Biochemist: The target is a bacterial HipA N-terminal subdomain 1 domain-containing protein: MSDLGALFEPVWARITAHSGSFFQTDAGRWFTYAVEGAFVLPSHTDLRIPRSDFELAFPLLPVPAAKLNKFVSGPAYVWAILHDARISNGEW

The starting antibody Fv is: VH: EVKLQQSGAELVKPGASVKLSCTASGFDSKDYFDHWVKQRPGQGLEWIGRIYSGDGDTKYDPKFQGKATITVDMYSNIAYLRLTSLTSEDTAVYYCGREDDDGDLSLWGAGTTVTVSS VL: DIELTQSPSSVPVTLGESVSISCRSSTSLEDDRIGPYLYWFLQRPGQSPQLLIYYVSERFSGVSDRFSGSGSGTDFTLRISRVEAGDFGVYYCLQYYNGLRTFGSGTKLEIK

A model of the two together, with the target as the first chain:
Amino acid sequence: MSDLGALFEPVWARITAHSGSFFQTDAGRWFTYAVEGAFVLPSHTDLRIPRSDFELAFPLLPVPAAKLNKFVSGPAYVWAILHDARISNGEW
Amino acid sequence: EVKLQQSGAELVKPGASVKLSCTASGFDSKDYFDHWVKQRPGQGLEWIGRIYSGDGDTKYDPKFQGKATITVDMYSNIAYLRLTSLTSEDTAVYYCGREDDDGDLSLWGAGTTVTVSS
Amino acid sequence: DIELTQSPSSVPVTLGESVSISCRSSTSLEDDRIGPYLYWFLQRPGQSPQLLIYYVSERFSGVSDRFSGSGSGTDFTLRISRVEAGDFGVYYCLQYYNGLRTFGSGTKLEIK
């Protein structure tokens, strides 16, 4: 088990707990998401964003939205979720 | 600036196949959705399908099942549209489109004309 | 199969007038705070399509506030106020539904 994966587990639990809640991208667009297994499925898209992409972003937080483009699927959604106060919980 | 450069015009015979390409530059995202759209002379736009570069997953309008195959080469940033068993109904301009970072289909090539002539 | 029927198919318009064009879907679209998956495009003569409106009513970046979208369920409208020369061309609505995209039949906006 990687140290990073273990550190991320409480964050993933908060992401899972807020499935169906409204989130807003940096550009101001509202969306919801479902969590299915280790994937986040945002509304208005066919994306299936793996937990591992959130884990890739985790050590970089806080980060500008544009910096995630090369590293994660659906960077606008990954950014929005990780920078929401319900998910960050003040930790970043 | 993102640019989608499409391959040149094609003149082909009925029954043949053709493969069109769309090369992206200036797009910096890990993965993306590319779409293909058909427009016959004097007619409206018809969505053919799209591909997700992350896993190669495709979806097609049922009218194009068996006619069109969409593929992508992520290393070269090229999307392809293959059309088979060409008929005069396939004579059209074919556009590639790419979803931008916000998921909007805002990025378009200039189109490739395919003419099927006996 | 989903059909998007636009009306009118063609409309002559004098510069400076306002015009509305309609898009009707054969299937009701979901409606919530984030809006249904309904888009509007303009294709000027000899050009590729240009995105104008996403999510029924949201203007894409750089699009003039003379363009506005509205609607819900099966009926959607694009309104163009104070029509300018650059507004002439063919307008298409686009629906995303169950992973598929469908273009509307098109409305040609032409001078006079």

Structural biologist: All structures and binding outcomes here are computed predictions, not measurements.

Biochemist: Numbering sequentially along the heavy chain (HC) and light chain (LC), the first candidate carries HC p.Phe33Gly. What happens?

Structural biologist: Predicted affinity decreases sharply. In the starting design, our template, this CDR-H1 ring rests against target Asp46 and Leu47. Glycine has no side chain to cover that surface, which probably explains why no reliable binding pose emerges. Phenylalanine stays.

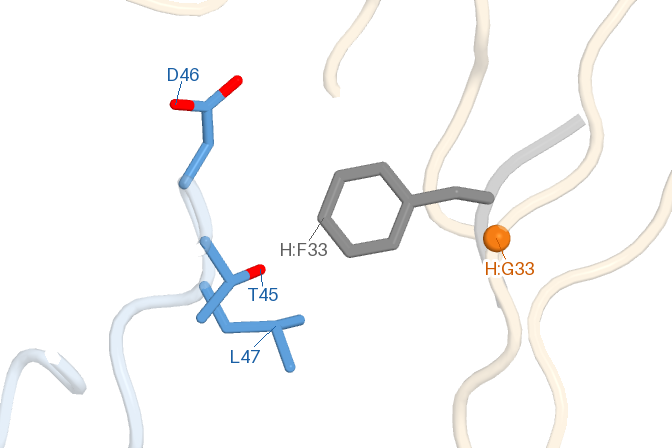
HC p.Phe33Gly near target Thr45, Asp46 and Leu47, with the old side chain gray, the new residue orange and target residues blue. The close-ups each come from a single predicted structure, whose polar contacts are dashed; the text goes by what most predictions agree on, which may be fewer bonds.

Biochemist: What about LC p.Arg101Asn, in CDR-L3?

Structural biologist: That is expected to hurt badly. The arginine forms a salt bridge with target Asp46, and with asparagine the antibody can't be placed with confidence. A short, neutral amide seems a poor substitute for a positive group reaching that carboxylate, so the template keeps arginine.

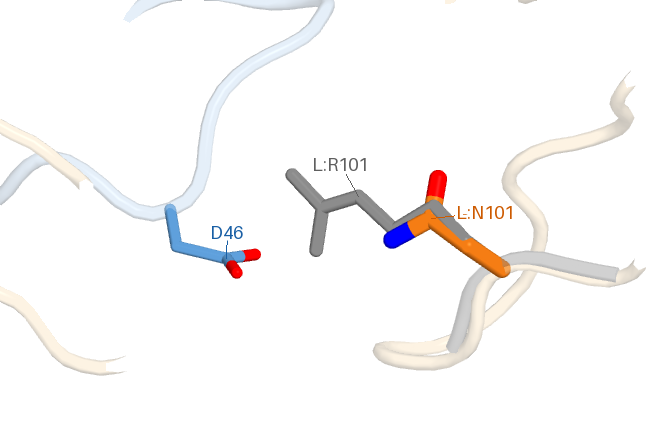
LC p.Arg101Asn beside target Asp46, with the candidate laid onto the template's pose.

Biochemist: How does LC p.Tyr37His fare in CDR-L1?

Structural biologist: Predicted affinity hardly moves. Tyrosine lies against target His44 and hydrogen-bonds to its backbone, and histidine, another polar ring, likewise offers packing and a hydrogen bond. Elsewhere, HC Lys30 loses its salt bridge to target Asp53 and gains contact with target Phe71. The edit isn't kept.

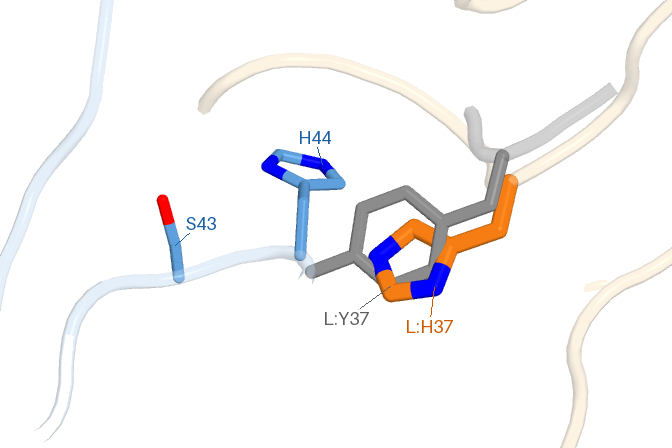
LC p.Tyr37His with target Ser43 and His44.

Biochemist: And HC p.Asp31Thr, in CDR-H1?

Structural biologist: It is predicted to be harmless, without being helpful. Threonine preserves the hydrogen bond to target Ser73 but not the packing, while HC Lys30 picks up target Phe71. The negative charge looks dispensable here. The template is unchanged.

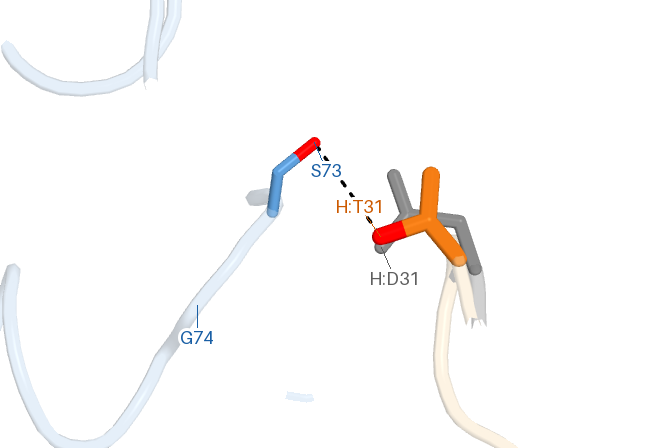
HC p.Asp31Thr next to target Ser73 and Gly74.

Biochemist: What does LC p.Tyr55Arg do in CDR-L2?

Structural biologist: It decreases predicted affinity. The tyrosine leans on target His44, whereas arginine hydrogen-bonds to the backbone of target Trp30. Hydrogen bonds from HC Asp101 to target Asn69 and from LC Tyr54 to target Arg29 also disappear. The new bond apparently can't make up for the losses, and tyrosine remains.

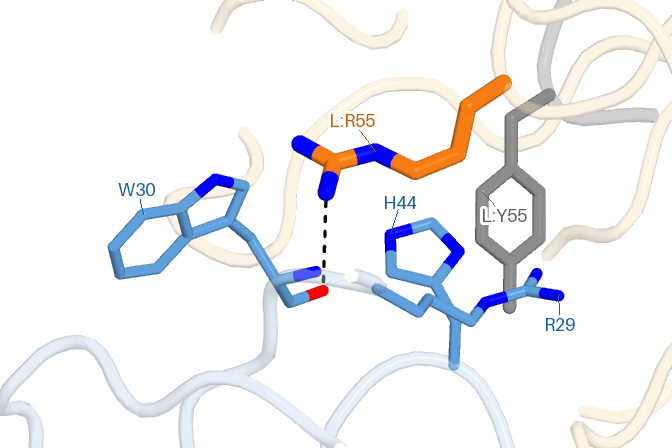
LC p.Tyr55Arg among target Arg29, Trp30 and His44.

Biochemist: In CDR-H3, what comes of HC p.Asp102Pro?

Structural biologist: Predicted affinity stays about level. Aspartate touches target Arg29 and makes a backbone hydrogen bond with it, and proline moves both interactions to target Tyr77. HC Asp101 also loses its bond to target Asn69. It looks like an even trade and isn't carried forward.

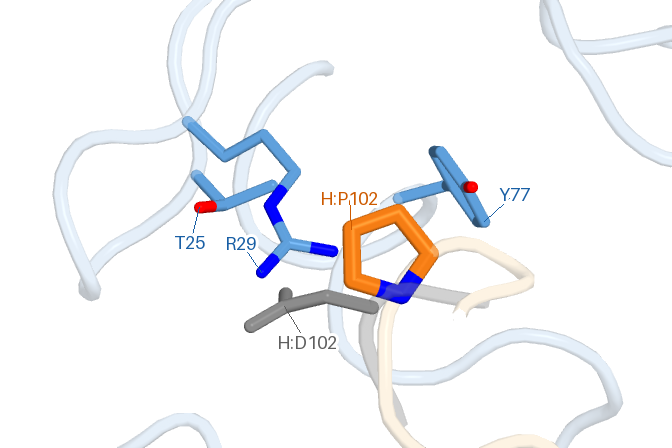
HC p.Asp102Pro with target Thr25, Arg29 and Tyr77, the old binder laid onto the new pose.

Biochemist: And HC p.Asp102Met at the same position?

Structural biologist: Predicted affinity increases. Methionine keeps the backbone hydrogen bond to target Arg29 and spreads its packing across target Thr25, Ala27, Arg29 and Ala76. A long, flexible, nonpolar chain plausibly fills this patch better than aspartate or proline. Although HC Arg50 stops packing against target Asp46 and HC Asp101 loses its bond to target Asn69, this candidate becomes the template.

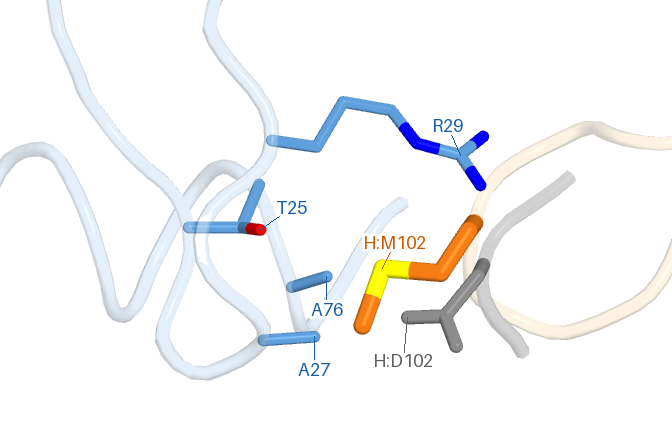
HC p.Asp102Met with target Thr25, Ala27, Arg29 and Ala76.

Biochemist: Back in CDR-L1, how does LC p.Tyr37Ser compare?

Structural biologist: It is expected to help, and it joins the template. The contacts don't explain why: tyrosine packs against target His44 and bonds to its backbone, while serine only grazes that residue. Since histidine made no difference here, removing a ring may give the loop room to settle, but that is conjecture.

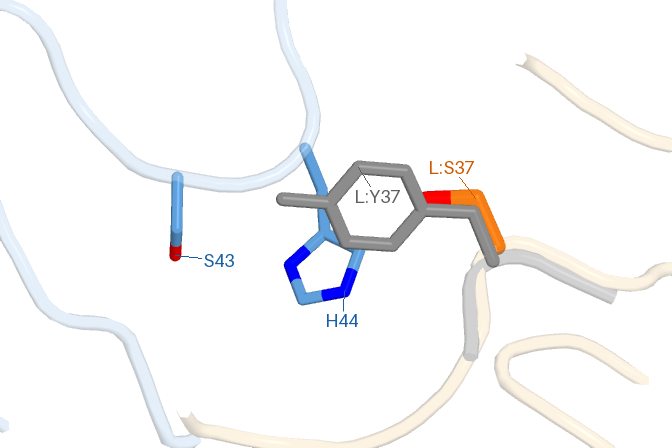
LC p.Tyr37Ser beside target Ser43 and His44.

Biochemist: What is the effect of HC p.Lys30Tyr, in CDR-H1?

Structural biologist: The edit is predicted to be harmful. Tyrosine retains the backbone hydrogen bond with target Asn69 and the packing against target Lys70, Phe71 and Val72, but can't form lysine's salt bridge to target Asp53. Charge may matter, though that bridge vanished harmlessly with LC p.Tyr37His, so the ring's bulk could also contribute. Lysine stays.

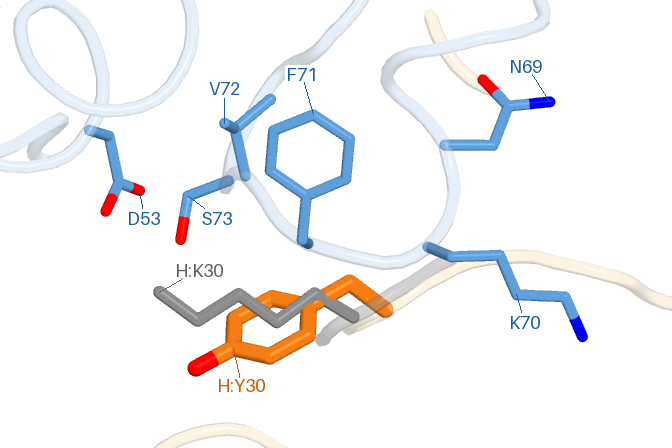
HC p.Lys30Tyr with target Asp53 and the stretch from Asn69 to Ser73.

Biochemist: What about LC p.Tyr55Leu?

Structural biologist: Predicted affinity decreases steeply, so the edit is dropped. In this template the tyrosine contacts target Arg29 and His44, while leucine merely brushes target Phe22. CDR-H3 gains contacts with target Arg29, Phe31 and Ala76, but HC Tyr52, LC Ile34 and LC Gly35 lose interactions with target Ser73, Trp30 and His44, respectively. Together with the arginine result, this suggests that tyrosine's flat ring helps seat the interface.

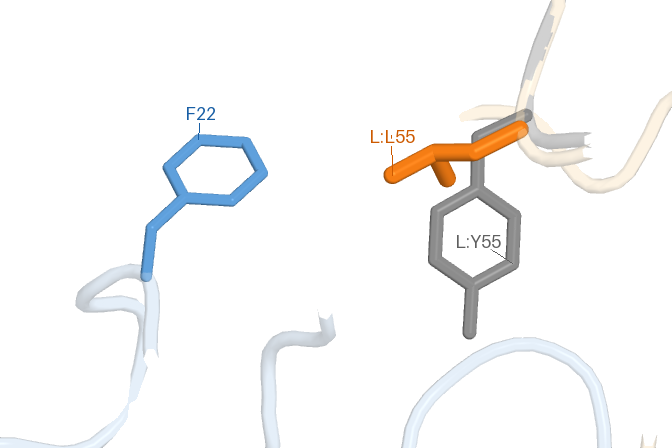
LC p.Tyr55Leu near target Phe22, with the old binder superimposed on the new pose.

Biochemist: How does a candidate combining HC p.Met102Asp and LC p.Ile34Leu do?

Structural biologist: The pair is expected to hurt. Aspartate keeps the backbone hydrogen bonds to target Arg29 and Tyr77 but gives up target Thr25. In CDR-L1, leucine still meets target Phe22, Trp30, Phe31 and His44 but loses Thr32. The bridge from HC Lys30 to target Asp53 goes too. Undoing the earlier methionine gain probably contributes, but leucine's own effect is unknown. Neither edit is kept.

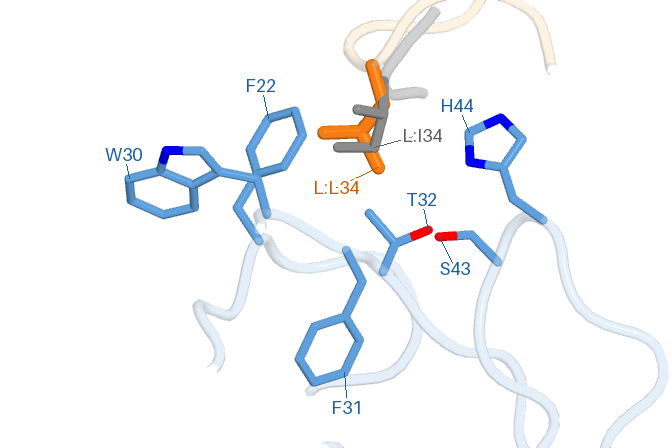
LC p.Ile34Leu among target Phe22, Trp30, Phe31, Thr32, Ser43 and His44.

Biochemist: What happens with LC p.Tyr54Thr, in the framework?

Structural biologist: Predicted affinity decreases. The ring's packing against target Arg29 gives way to a hydrogen bond from threonine, and LC Glu58 gains a salt bridge to the same arginine. Aromatic faces pair well with arginine, and these polar contacts may be worth less. The template retains tyrosine.

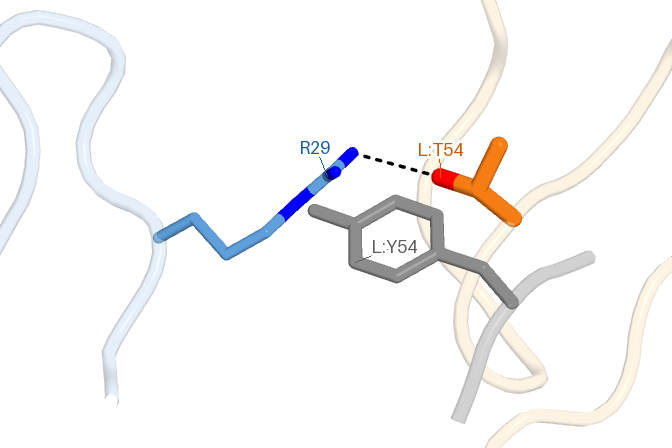
LC p.Tyr54Thr beside target Arg29.

Biochemist: And HC p.Tyr52Phe together with LC p.Tyr96Arg?

Structural biologist: The combination is predicted to be helpful, and both edits enter the template. In CDR-H2, phenylalanine stays against target Leu47 but lacks the hydroxyl for bonding to target Ser73. In CDR-L3, arginine replaces tyrosine's packing and hydrogen bond at target Asp46 with a salt bridge, keeps contact with target His44, and adds packing and a bond to the backbone of target Thr45. HC Asp28 also gains a bridge to target Lys70. More positive charge near target Asp46 is a plausible benefit, but neither edit appears alone, so the credit can't be divided.

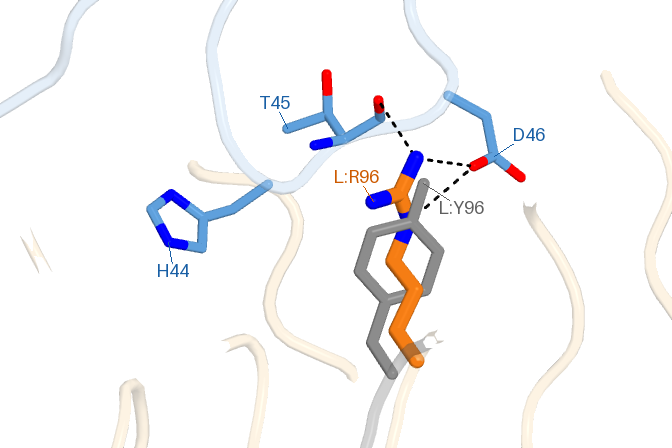
LC p.Tyr96Arg with target His44, Thr45 and Asp46.

Biochemist: What follows from HC p.Arg50Asp, in CDR-H2?

Structural biologist: A large decrease in predicted affinity. Arginine lies against target Asp46 and pairs with its charge. With aspartate, the antibody adopts a different pose, in which the new residue bridges to target Lys70. Repulsion from target Asp46 probably disfavors the original arrangement. Arginine stays.

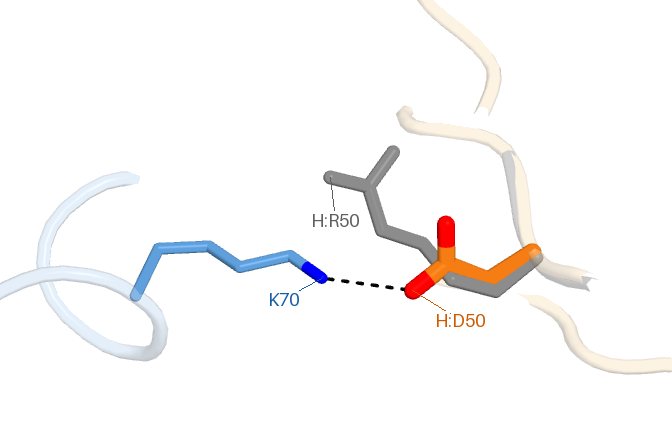
HC p.Arg50Asp with target Lys70, the old binder laid onto the new pose.

Biochemist: How about LC p.Asp32Glu, in CDR-L1?

Structural biologist: It is expected neither to help nor to hurt. Both acids hydrogen-bond to target His44, and the longer glutamate adds packing there that seems to count for little. The template keeps aspartate.

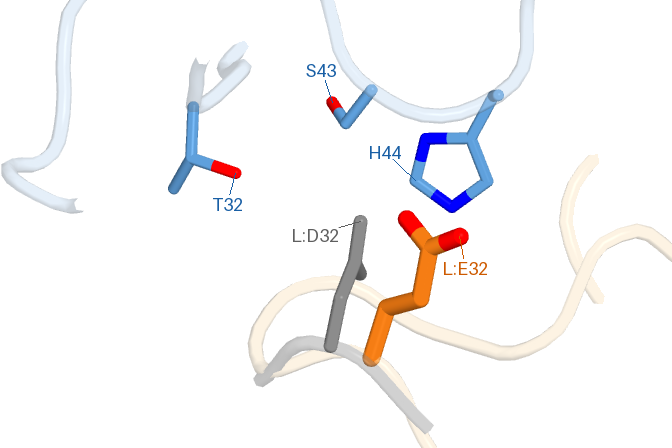
LC p.Asp32Glu near target Thr32, Ser43 and His44.

Biochemist: What does HC p.Asp104Ser do in CDR-H3?

Structural biologist: Predicted affinity is essentially unchanged. The salt bridge to target Arg29 becomes a hydrogen bond, while HC Asp100 and Asp101 form bridges to that arginine, perhaps compensating. HC Asp28 loses its bridge to target Lys70, and HC Met102 and LC Asp32 lose hydrogen bonds to target Arg29 and His44, respectively. The edit isn't adopted.

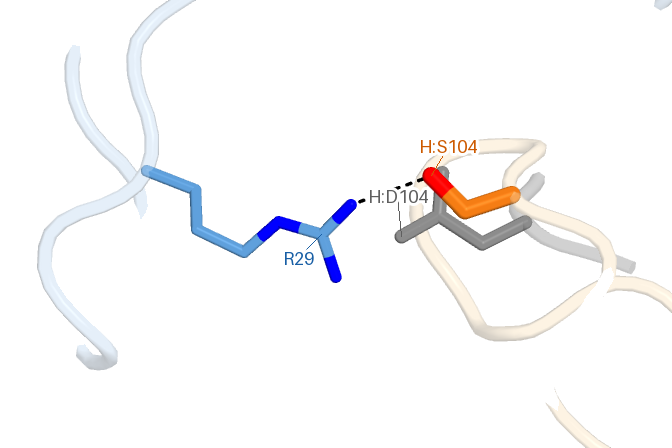
HC p.Asp104Ser beside target Arg29.

Biochemist: Which design comes out best overall?

Structural biologist: The template carrying HC p.Tyr52Phe, HC p.Asp102Met, LC p.Tyr37Ser and LC p.Tyr96Arg. Its predicted affinity increases greatly over the start, and its interface is modelled with confidence. Its sequence is: VH: EVKLQQSGAELVKPGASVKLSCTASGFDSKDYFDHWVKQRPGQGLEWIGRIFSGDGDTKYDPKFQGKATITVDMYSNIAYLRLTSLTSEDTAVYYCGREDDMGDLSLWGAGTTVTVSS VL: DIELTQSPSSVPVTLGESVSISCRSSTSLEDDRIGPSLYWFLQRPGQSPQLLIYYVSERFSGVSDRFSGSGSGTDFTLRISRVEAGDFGVYYCLQRYNGLRTFGSGTKLEIK

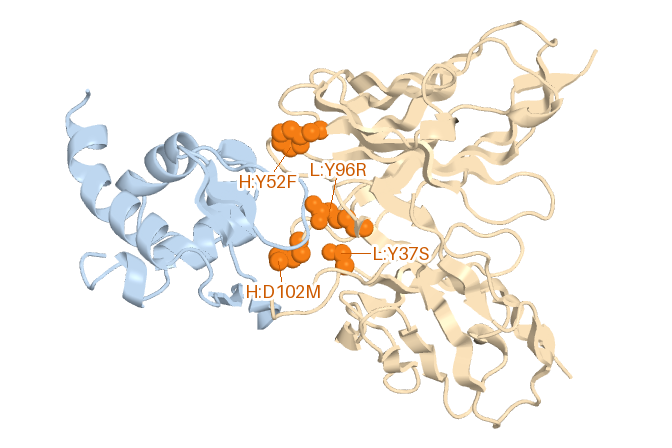
The whole final complex, with the target pale blue, the binder pale orange and side chains that differ from the start as orange spheres.

Biochemist: So what does this target want from a binder?

Structural biologist: The predictions favor positive charge around target Asp46, supplied by HC Arg50 and LC Arg101 and joined by LC Arg96, whose benefit is seen only alongside HC Phe52. They favor aromatic rings at HC Phe33 against target Asp46 and Leu47, LC Tyr55 against target His44, and LC Tyr54 against target Arg29. They also prefer a long nonpolar methionine at HC 102, a small serine at LC 37, and lysine over tyrosine at HC 30. LC Ile34 covers the target's aromatic patch of Phe22, Trp30 and Phe31, though it is never edited alone.

HC 31, HC 104 and LC 32 tolerate the polar replacements tried, with no predicted gain. The things to avoid, by these predictions, are removing or reversing the positive charges facing target Asp46 and stripping the rings from HC 33, LC 54 or LC 55, even where the replacement offers a new hydrogen bond.